# Tuning a minibinder against an IclR family regulator

The binder covered a mostly helical surface of an IclR family transcriptional regulator from Pasteurellaceae. A proline and a valine formed a small nonpolar patch there, surrounded by threonines, asparagines and serines, with lysines and arginines on the flanks.

Target sequence: MTELKGTDNKATRRVLNVIRALKGYSLGGLSNTEIAERLHESPVNITRALAVLIDEGFAIKLDNGRFALSIQVLQIATAHSNECNSAIDRVHQLNQRIAAGALN

Starting binder, 80 residues: SITREEWEALIKAAEAEGDSPENKKTVEQFKAALRLQDVAEKAKKEGLSEEEIIKKAEPEGGFFYDPEDLRDQVIDIINS

Predicted structure:
């Protein structure tokens, strides 16, 4: 067992599983019923999880009454990707300087 | 917490998705959740303890497979 144990919290894990279920449905969304069926959860439990996600800005209710991940999730992932790309660029620049010096 | 108006909007949206068995089950569960909220709110006004409120709400919470989920729902209602 590790020093950092996650608290066993079914409601919190349910919220995270809703995020996973919405992957790939950002344009059309999923209905409450569809999410409930995919996760084998009651629609009431899914509604409670969605309410948390919407309140925190991680999900949105679309005009068609379905639910999708908010752009905030994309912003978080993009910031991480930008950090990785910056590190890769620094490594490539170093390698280019090493290669240039070796040719001279 | 989820308000009465929000439950009513969720029922309307679920009805608009169609008459599949899955959607009908969703509508029935949302209606039960609304009745559960009414029971819990009334019991809170009567001064009942948290455990007494949970016990009173059990008949409307049959759609929960896990008793912990019913407890969480009641706690959310009485703390709203």
């Amino acid at each position: 067992m590790t020093e950092l144990k996650g608290t066993d919290n079914k409601a919190t894990r349910r919220v995270l599983n809703v995020i996973r279920a919405l992957k790939g449905y950002s344009l059309g969304g999923l209905s409450n019923t569809e999410i409930a069926e995919r996760l084998h959860e009651s629609p009431v439990n899914i509604t409670r999880a969605l309410a948390v996600l919407i309140d925190e800005g991680f999900a949105i209710k679309l005009d068609n009454g379905r639910f999708a991940l908010s752009i905030q999730v994309l912003q978080i992932a993009t910031a991480h990707s930008n950090e990785c790309n910056s590190a890769i660029d620094r490594v490539h620049q170093l390698n280019q300087r090493i290669a240039a010096g070796a040719l001279n | 917490s989820i308000t009465r108006e929000e439950w009513e909007a969720l029922i309307k949206a679920a009805e608009a998705e169609g008459d599949s068995p899955e959607n009908k089950k969703t509508v029935e569960q949302f209606k039960a959740a609304l009745r559960l909220q009414d029971v819990a709110e009334k019991a809170k006004k009567e001064g009942l303890s948290e455990e007494e409120i949970i016990k009173k709400a059990e008949p409307e919470g049959g759609f929960f497979y896990d008793p912990e989920d019913l407890r969480d729902q009641v706690i959310d209602i009485i703390n709203s």

All structures and outcomes described here were predicted by computation, and none was checked in the laboratory. Each trial was made from the best design so far and compared with it. Residues belong to the binder unless identified as the target's.

## Trial 1: alanine in place of Glu22, tyrosine in place of Phe63

Glu22 in helix 2 lay against target Glu37, and the loop residue Phe63 against target Val44. The calculation was indifferent to the pair, which was not kept. Ala22 only grazed the target, and Tyr63 found no steady partner. Gln29 gained a hydrogen bond to the backbone of target Val44, while Asp69 lost its salt bridge to target Lys10, so gains and losses may have cancelled.

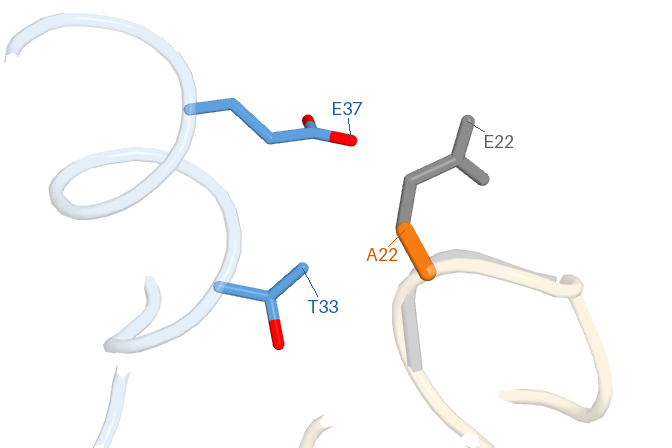
Alanine (orange) in place of Glu22 (gray), with target Thr33 and Glu37 (blue). These views use one predicted model apiece and draw its polar contacts as dashes; the discussion ignores those that don't recur across predictions.

## Trial 2: arginine in place of Glu17 and Phe64, glutamine in place of Asp66

Glu17 in helix 1 touched target Ser31 and paired with target Arg66. In the loop, Phe64 covered target Val44 and Asn45, and Asp66 paired with target Lys10. The changes were strongly disfavored by the calculation, and no reliable pose emerged. Trading acids for positive charge probably suited this basic surface poorly.

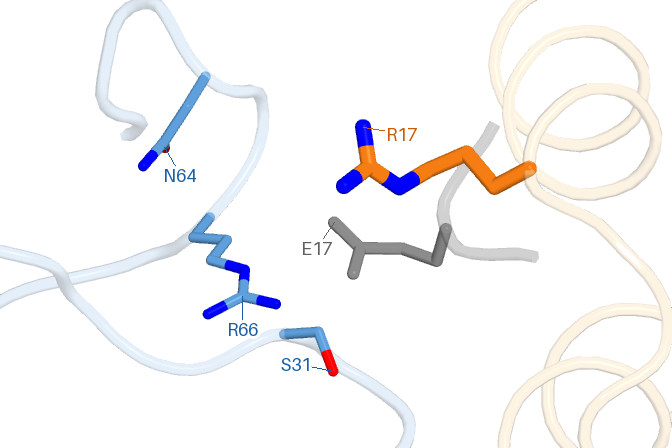
Arginine in place of Glu17, overlaid on the earlier pose, with target Ser31 and Arg66.

## Trial 3: leucine in place of Phe30, arginine in place of Phe63

Phe30 in helix 2 rested on target Asn32, Pro43 and Val44, sharing the valine with Phe63. This pair was predicted to diminish binding. Leu30 reached only target Val44, Arg63 made no lasting contact, and Phe64 lost its packing. Despite new contacts elsewhere, thinner cover over the nonpolar patch may explain the loss.

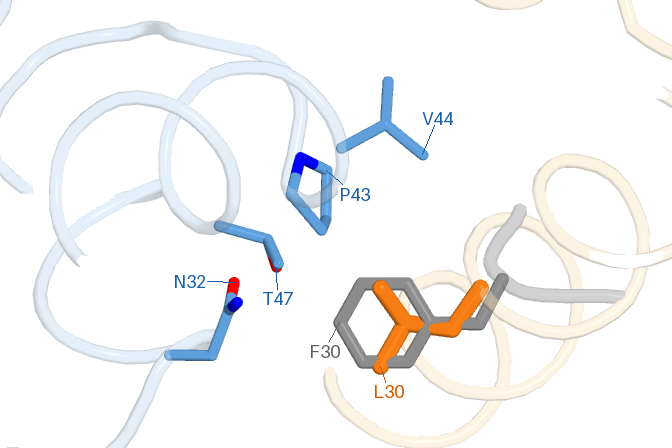
Leucine in place of Phe30, with target Asn32, Pro43 and Val44.

## Trial 4: arginine in place of Gln29, asparagine in place of Phe30

Both helix 2 residues touched target Pro43, and Phe30 also met target Asn32 and Val44. Predicted binding fell sharply, and the binder could not be placed with confidence. A short polar amide was probably a poor partner for proline and valine, though the added charge could also have mattered.

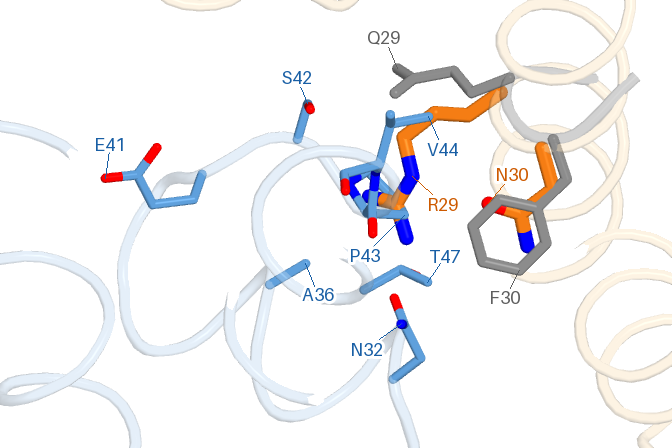
Arginine and asparagine in place of Gln29 and Phe30, overlaid on the earlier pose, with target Pro43 and Val44.

## Trial 5: isoleucine in place of Glu22, aspartate in place of Phe63 and Gln73

Glu22 touched target Glu37, Phe63 touched target Val44, and Gln73 in helix 4 hydrogen-bonded to target Arg48. The calculation disfavored the set. Asp73 formed a salt bridge with that arginine, but Ile22 and Asp63 made little or no contact, and Glu17 lost its partners. One new ion pair apparently could not repay those losses.

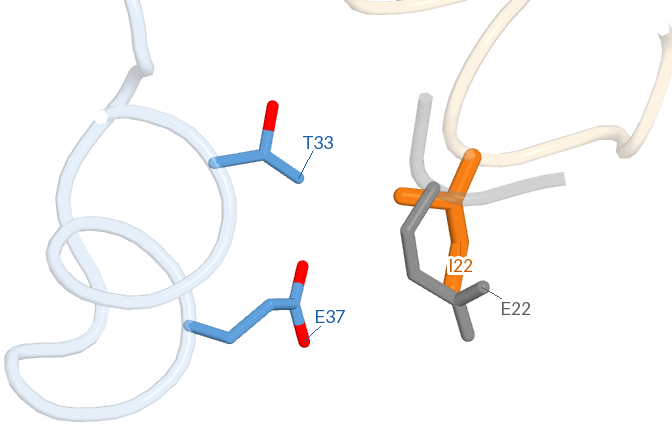
Isoleucine in place of Glu22, with target Thr33 and Glu37.

## Trial 6: isoleucine in place of Lys25, leucine in place of Phe64, serine in place of Asp76

Lys25 in helix 2 brushed target Glu37, Phe64 covered target Val44 and Asn45, and Asp76 in helix 4 paired with target Arg48. Together the changes were predicted to diminish binding greatly. With no dependable pose, removal of the salt bridge was only one possible cause.

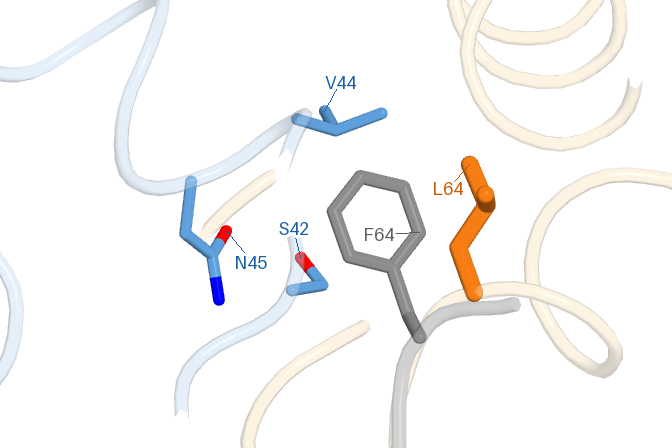
Leucine in place of Phe64, with target Ser42, Val44 and Asn45.

## Trial 7: asparagine in place of Leu10, alanine in place of Glu22

In the still unchanged starting design, Leu10 in helix 1 leaned on target Thr47, and Glu22 on target Glu37. The calculation favored this pair, and both changes were carried forward. Asn10 lightly touched target Thr47 and Lys61, while Ala22 stayed against target Glu37. Relief of repulsion between two glutamates was plausible, but Ala22 had brought no net gain in trial 1, so its partner change probably mattered too.

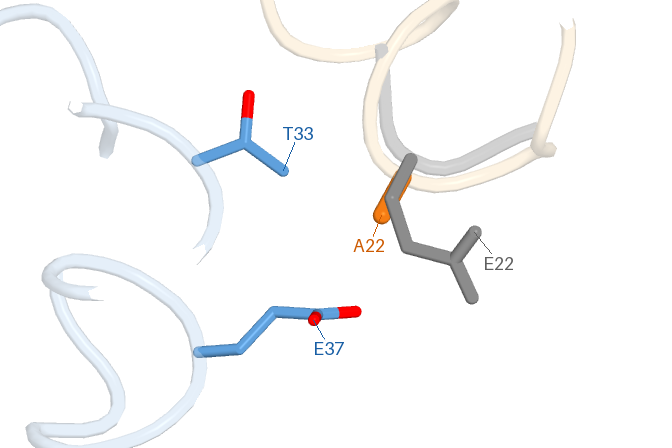
Alanine in place of Glu22, with target Thr33 and Glu37.

## Trial 8: tyrosine in place of Phe63, glutamine in place of Phe64

Phe63 now only skimmed target Ser42, while Phe64 still covered target Val44 and Asn45. The new loop was predicted to boost binding and became part of the best design so far. Tyr63 settled on the valine and Gln64 hydrogen-bonded to the asparagine, which Asp69 released. The loop may have benefited from dividing the work, with a ring for the nonpolar partner and an amide for the polar one.

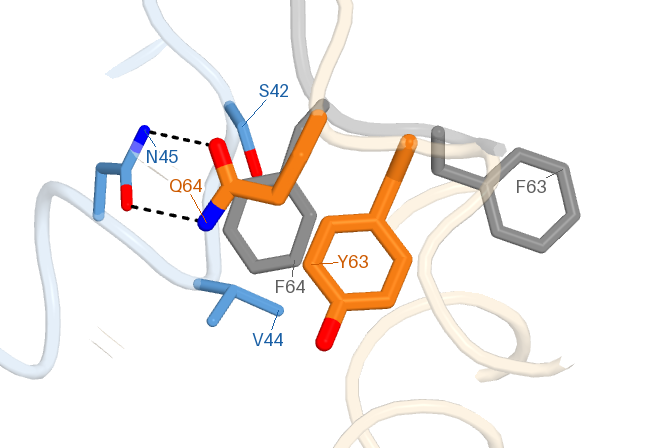
Tyrosine and glutamine in place of Phe63 and Phe64, with target Ser42, Val44 and Asn45.

## Trial 9: leucine in place of Gln29, tyrosine in place of Asp69

Gln29 hydrogen-bonded to target Ser42 and touched target Pro43. Asp69 in helix 4 bridged target Lys10 and Arg14. The variant was heavily disfavored by the calculation and had no trustworthy pose. Leucine could not supply the hydrogen bond, nor tyrosine the charge, and either loss may have been costly.

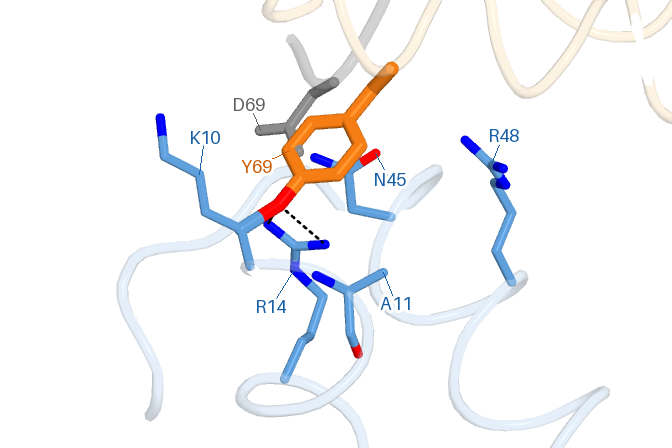
Tyrosine in place of Asp69, with target Lys10, Arg14 and Asn45.

## Trial 10: aspartate in place of Glu17, glycine in place of Asn23

Glu17 engaged target Ser31 and Arg66, and Asn23 in helix 2 hydrogen-bonded to target Thr33. Predicted binding stayed about level, and the changes were not adopted. The shorter Asp17 had no steady contact, and Gly23 scarcely reached the threonine. Both original interactions therefore seemed dispensable, at least with small replacements that preserved the charge.

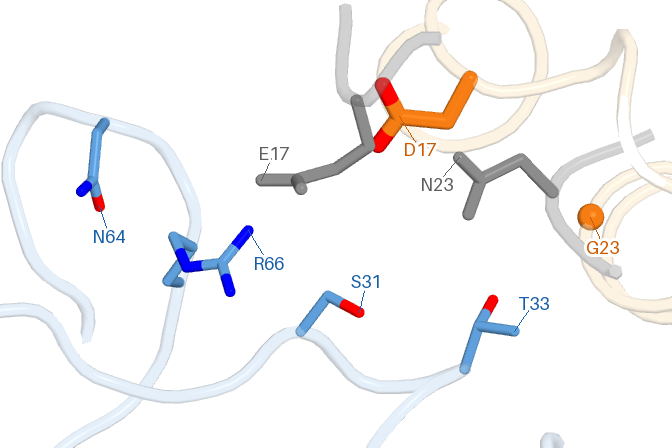
Aspartate and glycine in place of Glu17 and Asn23, with target Ser31, Thr33 and Arg66.

## Trial 11: threonine in place of Trp7, phenylalanine in place of Asn23, tryptophan in place of Tyr63

Trp7 in helix 1 lay across target Val44 and Thr47, Asn23 bonded to target Thr33, and Tyr63 touched target Val44. The calculation strongly disfavored the trio and left its placement uncertain. Removing one large ring may have stripped away packing, while added bulk elsewhere may have crowded the interface.

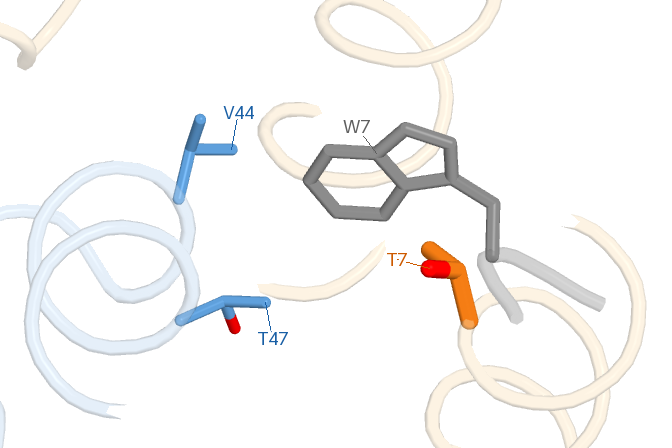
Threonine in place of Trp7, overlaid on the earlier pose, with target Val44 and Thr47.

## Trial 12: lysine in place of Glu17, glutamate in place of Gln29, aspartate in place of Tyr63

Glu17 paired with target Arg66, while Gln29 and Tyr63 together covered target Ser42, Pro43 and Val44. A large drop in binding was predicted. Lys17 hydrogen-bonded to target Thr33, which lost its bonds to Asn23 and Thr26. Glu29 and Asp63 largely disengaged, probably because carboxylates are costly to bury against nonpolar side chains.

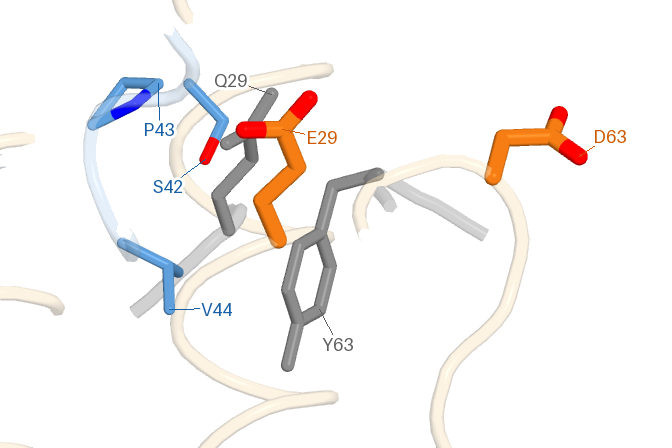
Glutamate and aspartate in place of Gln29 and Tyr63, with target Ser42, Pro43 and Val44.

## Trial 13: histidine in place of Gln29, asparagine in place of Asp69

Gln29 met target Ser42 and Pro43, and Asp69 held target Lys10 and Arg14. These changes were predicted to diminish binding severely. His29 made only glancing contact, and Asn69 offered a hydrogen bond to the arginine instead of the salt bridges. Since asparagine resembles aspartate in shape, lost charge was a likely cause, although the histidine's share could not be separated.

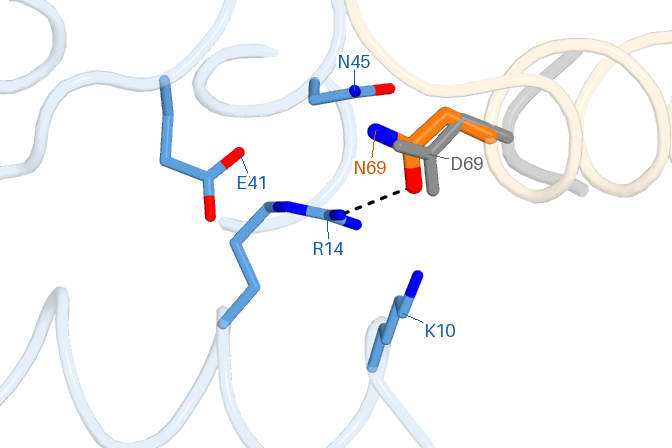
Asparagine in place of Asp69, with target Lys10 and Arg14.

## Trial 14: lysine in place of Glu17, isoleucine in place of Thr26, aspartate in place of Gln73

Glu17 paired with target Arg66, Thr26 in helix 2 hydrogen-bonded to target Thr33, and Gln73 rested on target Arg48. The combination was strongly disfavored by the calculation. Ile26 touched target Thr33 and Pro43 but lacked a hydroxyl, and Lys17 again took over bonding to that threonine. This rearrangement and the charge reversal may have outweighed Asp73's salt bridge to target Arg48.

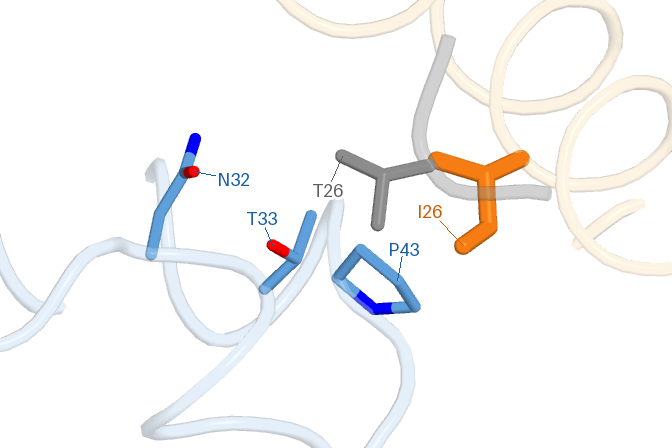
Isoleucine in place of Thr26, with target Asn32, Thr33 and Pro43.

## Trial 15: lysine in place of Thr26, tryptophan in place of Phe30, glycine in place of Asp76

Thr26 and Phe30 both sat against target Pro43, while Asp76 by now only grazed target Arg48. Modelled binding was greatly diminished, with no credible pose. The larger side chains may have overfilled the center of the interface, and glycine may have loosened helix 4.

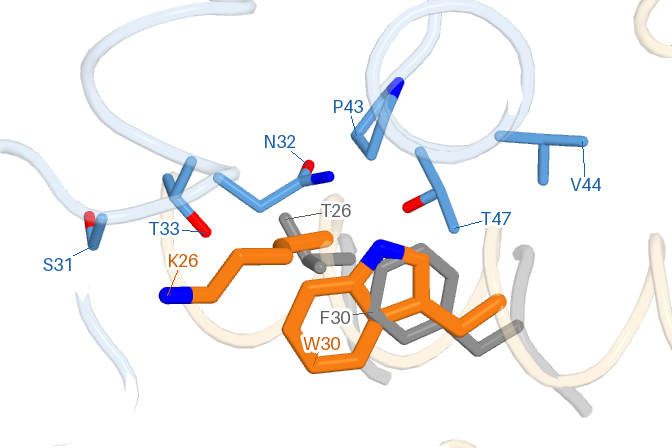
Lysine and tryptophan in place of Thr26 and Phe30, overlaid on the earlier pose, with target Thr33, Pro43 and Val44.

## Trial 16: glutamine in place of Trp7, leucine in place of Gln29 and Phe30

Trp7 covered target Val44 and Thr47, Gln29 bonded to target Ser42, and Phe30 spanned the nonpolar patch. The calculation disfavored the variant by a wide margin and could not position it reliably. Losing both rings along with a hydrogen bond probably removed too much at once.

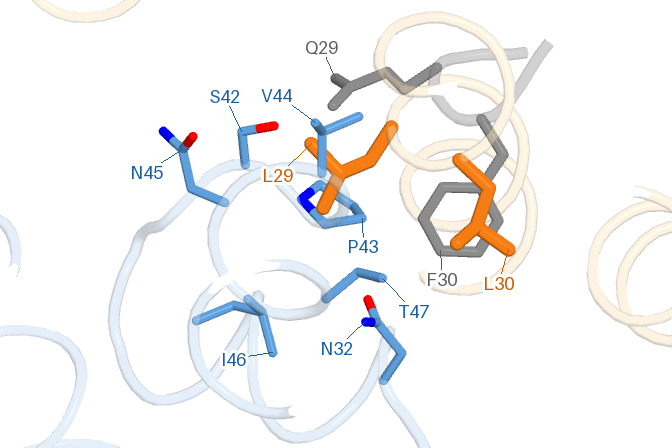
Leucine in place of Gln29 and Phe30, overlaid on the earlier pose, with target Ser42, Pro43 and Val44.

## Trial 17: threonine in place of Glu17, glutamate in place of Asn23 and Asp69

Glu17 engaged target Arg66, Asn23 target Thr33, and Asp69 target Lys10 and Arg14. Binding was predicted to diminish steeply. Thr17 and Glu23 made little or no contact, Glu69 paired only with target Arg14, and Tyr63 and Gln64 lost their partners. The longer acid at position 69 may have fitted poorly despite keeping the charge.

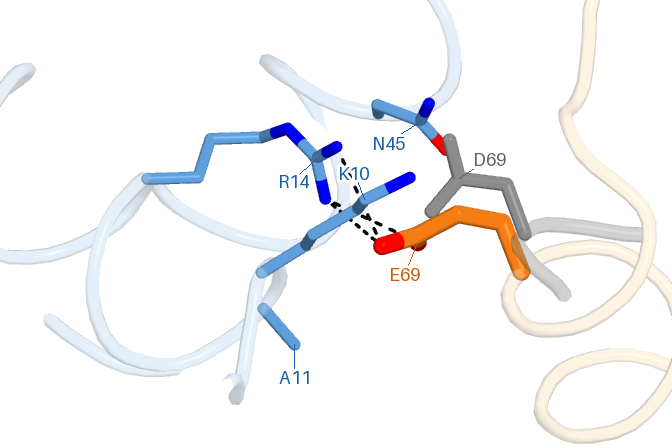
Glutamate in place of Asp69, with target Lys10, Arg14 and Asn45.

## Trial 18: glutamine in place of Glu17 and Asn23, leucine in place of Gln64

Glu17 paired with target Arg66, while Asn23 and Gln64 hydrogen-bonded to target Thr33 and Asn45, respectively. The calculation heavily disfavored these changes. Gln23 preserved its bond, but Gln17 lost the salt bridge, and Leu64 took over target Val44 from Tyr63. Undoing the loop's division of work, along with removing an acid, was a plausible cause.

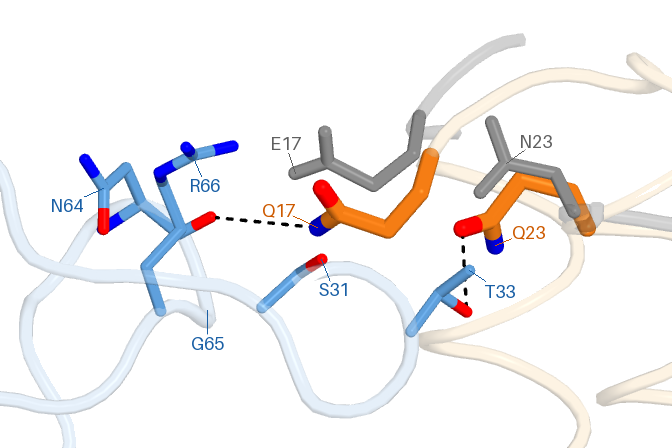
Glutamine in place of Glu17 and Asn23, with target Ser31, Thr33 and Arg66.

## Trial 19: serine in place of Ala13, leucine in place of Phe30, alanine in place of Gly61

Neither Ala13 in helix 1 nor Gly61 in the loop had a steady contact, whereas Phe30 touched target Asn32, Pro43 and Val44. The set was predicted to boost binding and was kept. Ser13 hydrogen-bonded to target Lys61 and lay against target Gly65, Leu30 retained the proline and valine, and Ala61 stayed off the target. The new polar contact may have helped, but no change was isolated. Unlike in trials 3 and 16, Leu30 had aromatic residues at both positions 7 and 63, which perhaps made its smaller size acceptable.

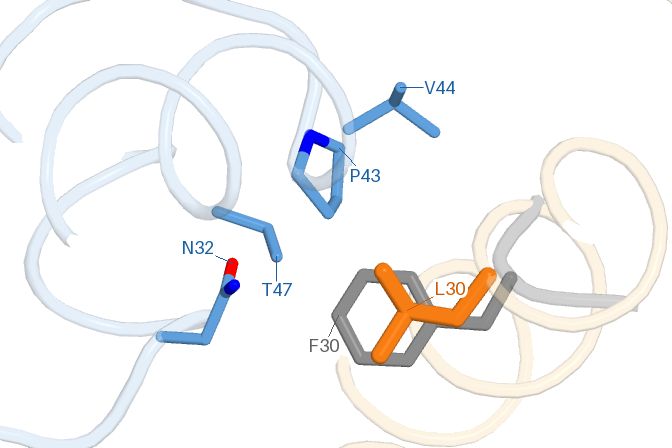
Leucine in place of Phe30, with target Asn32, Pro43, Val44 and Thr47.

## The final design and what the target wants

Trial 19 gave the best design overall, predicted to bind far better than the start. It carried Asn10, Ser13, Ala22, Leu30, Ala61, Tyr63 and Gln64, and its interface was modelled with confidence.

Final sequence: SITREEWEANIKSAEAEGDSPANKKTVEQLKAALRLQDVAEKAKKEGLSEEEIIKKAEPEAGYQYDPEDLRDQVIDIINS

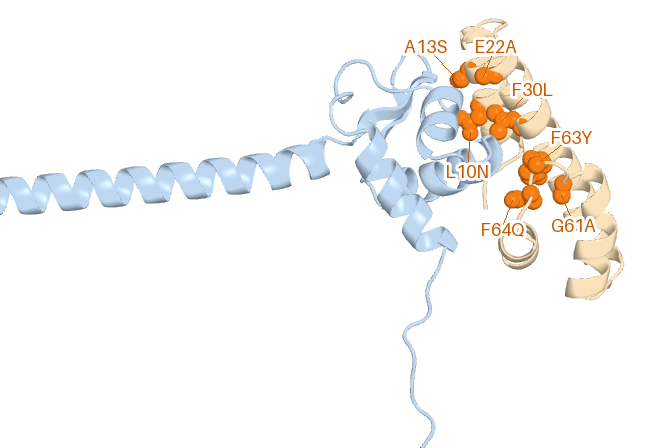
The final complex, with the target pale blue, the binder pale orange and side chains that differ from the start as orange spheres.

The predictions favored nonpolar cover over target Pro43, Val44 and Thr47, supplied by Trp7, leucine or phenylalanine at position 30, and Tyr63. Around it they favored neutral polar side chains: Thr26 at target Thr33, Gln29 beside target Pro43, Gln64 at target Asn45, and Asn10 and Ser13 at target Lys61. Acids suited the basic flanks, especially Asp69 between target Lys10 and Arg14, with Glu17, Asp66 and Asp76 supplying further salt bridges.

Because every trial combined changes, these preferences remain inferences. Small residues were tolerated at positions 22 and 23. The calculation disfavored every variant that put a charge at position 63, removed the acid at position 17, or replaced Trp7, Thr26, Gln29, Asp69 or Asp76, making those the changes to avoid first.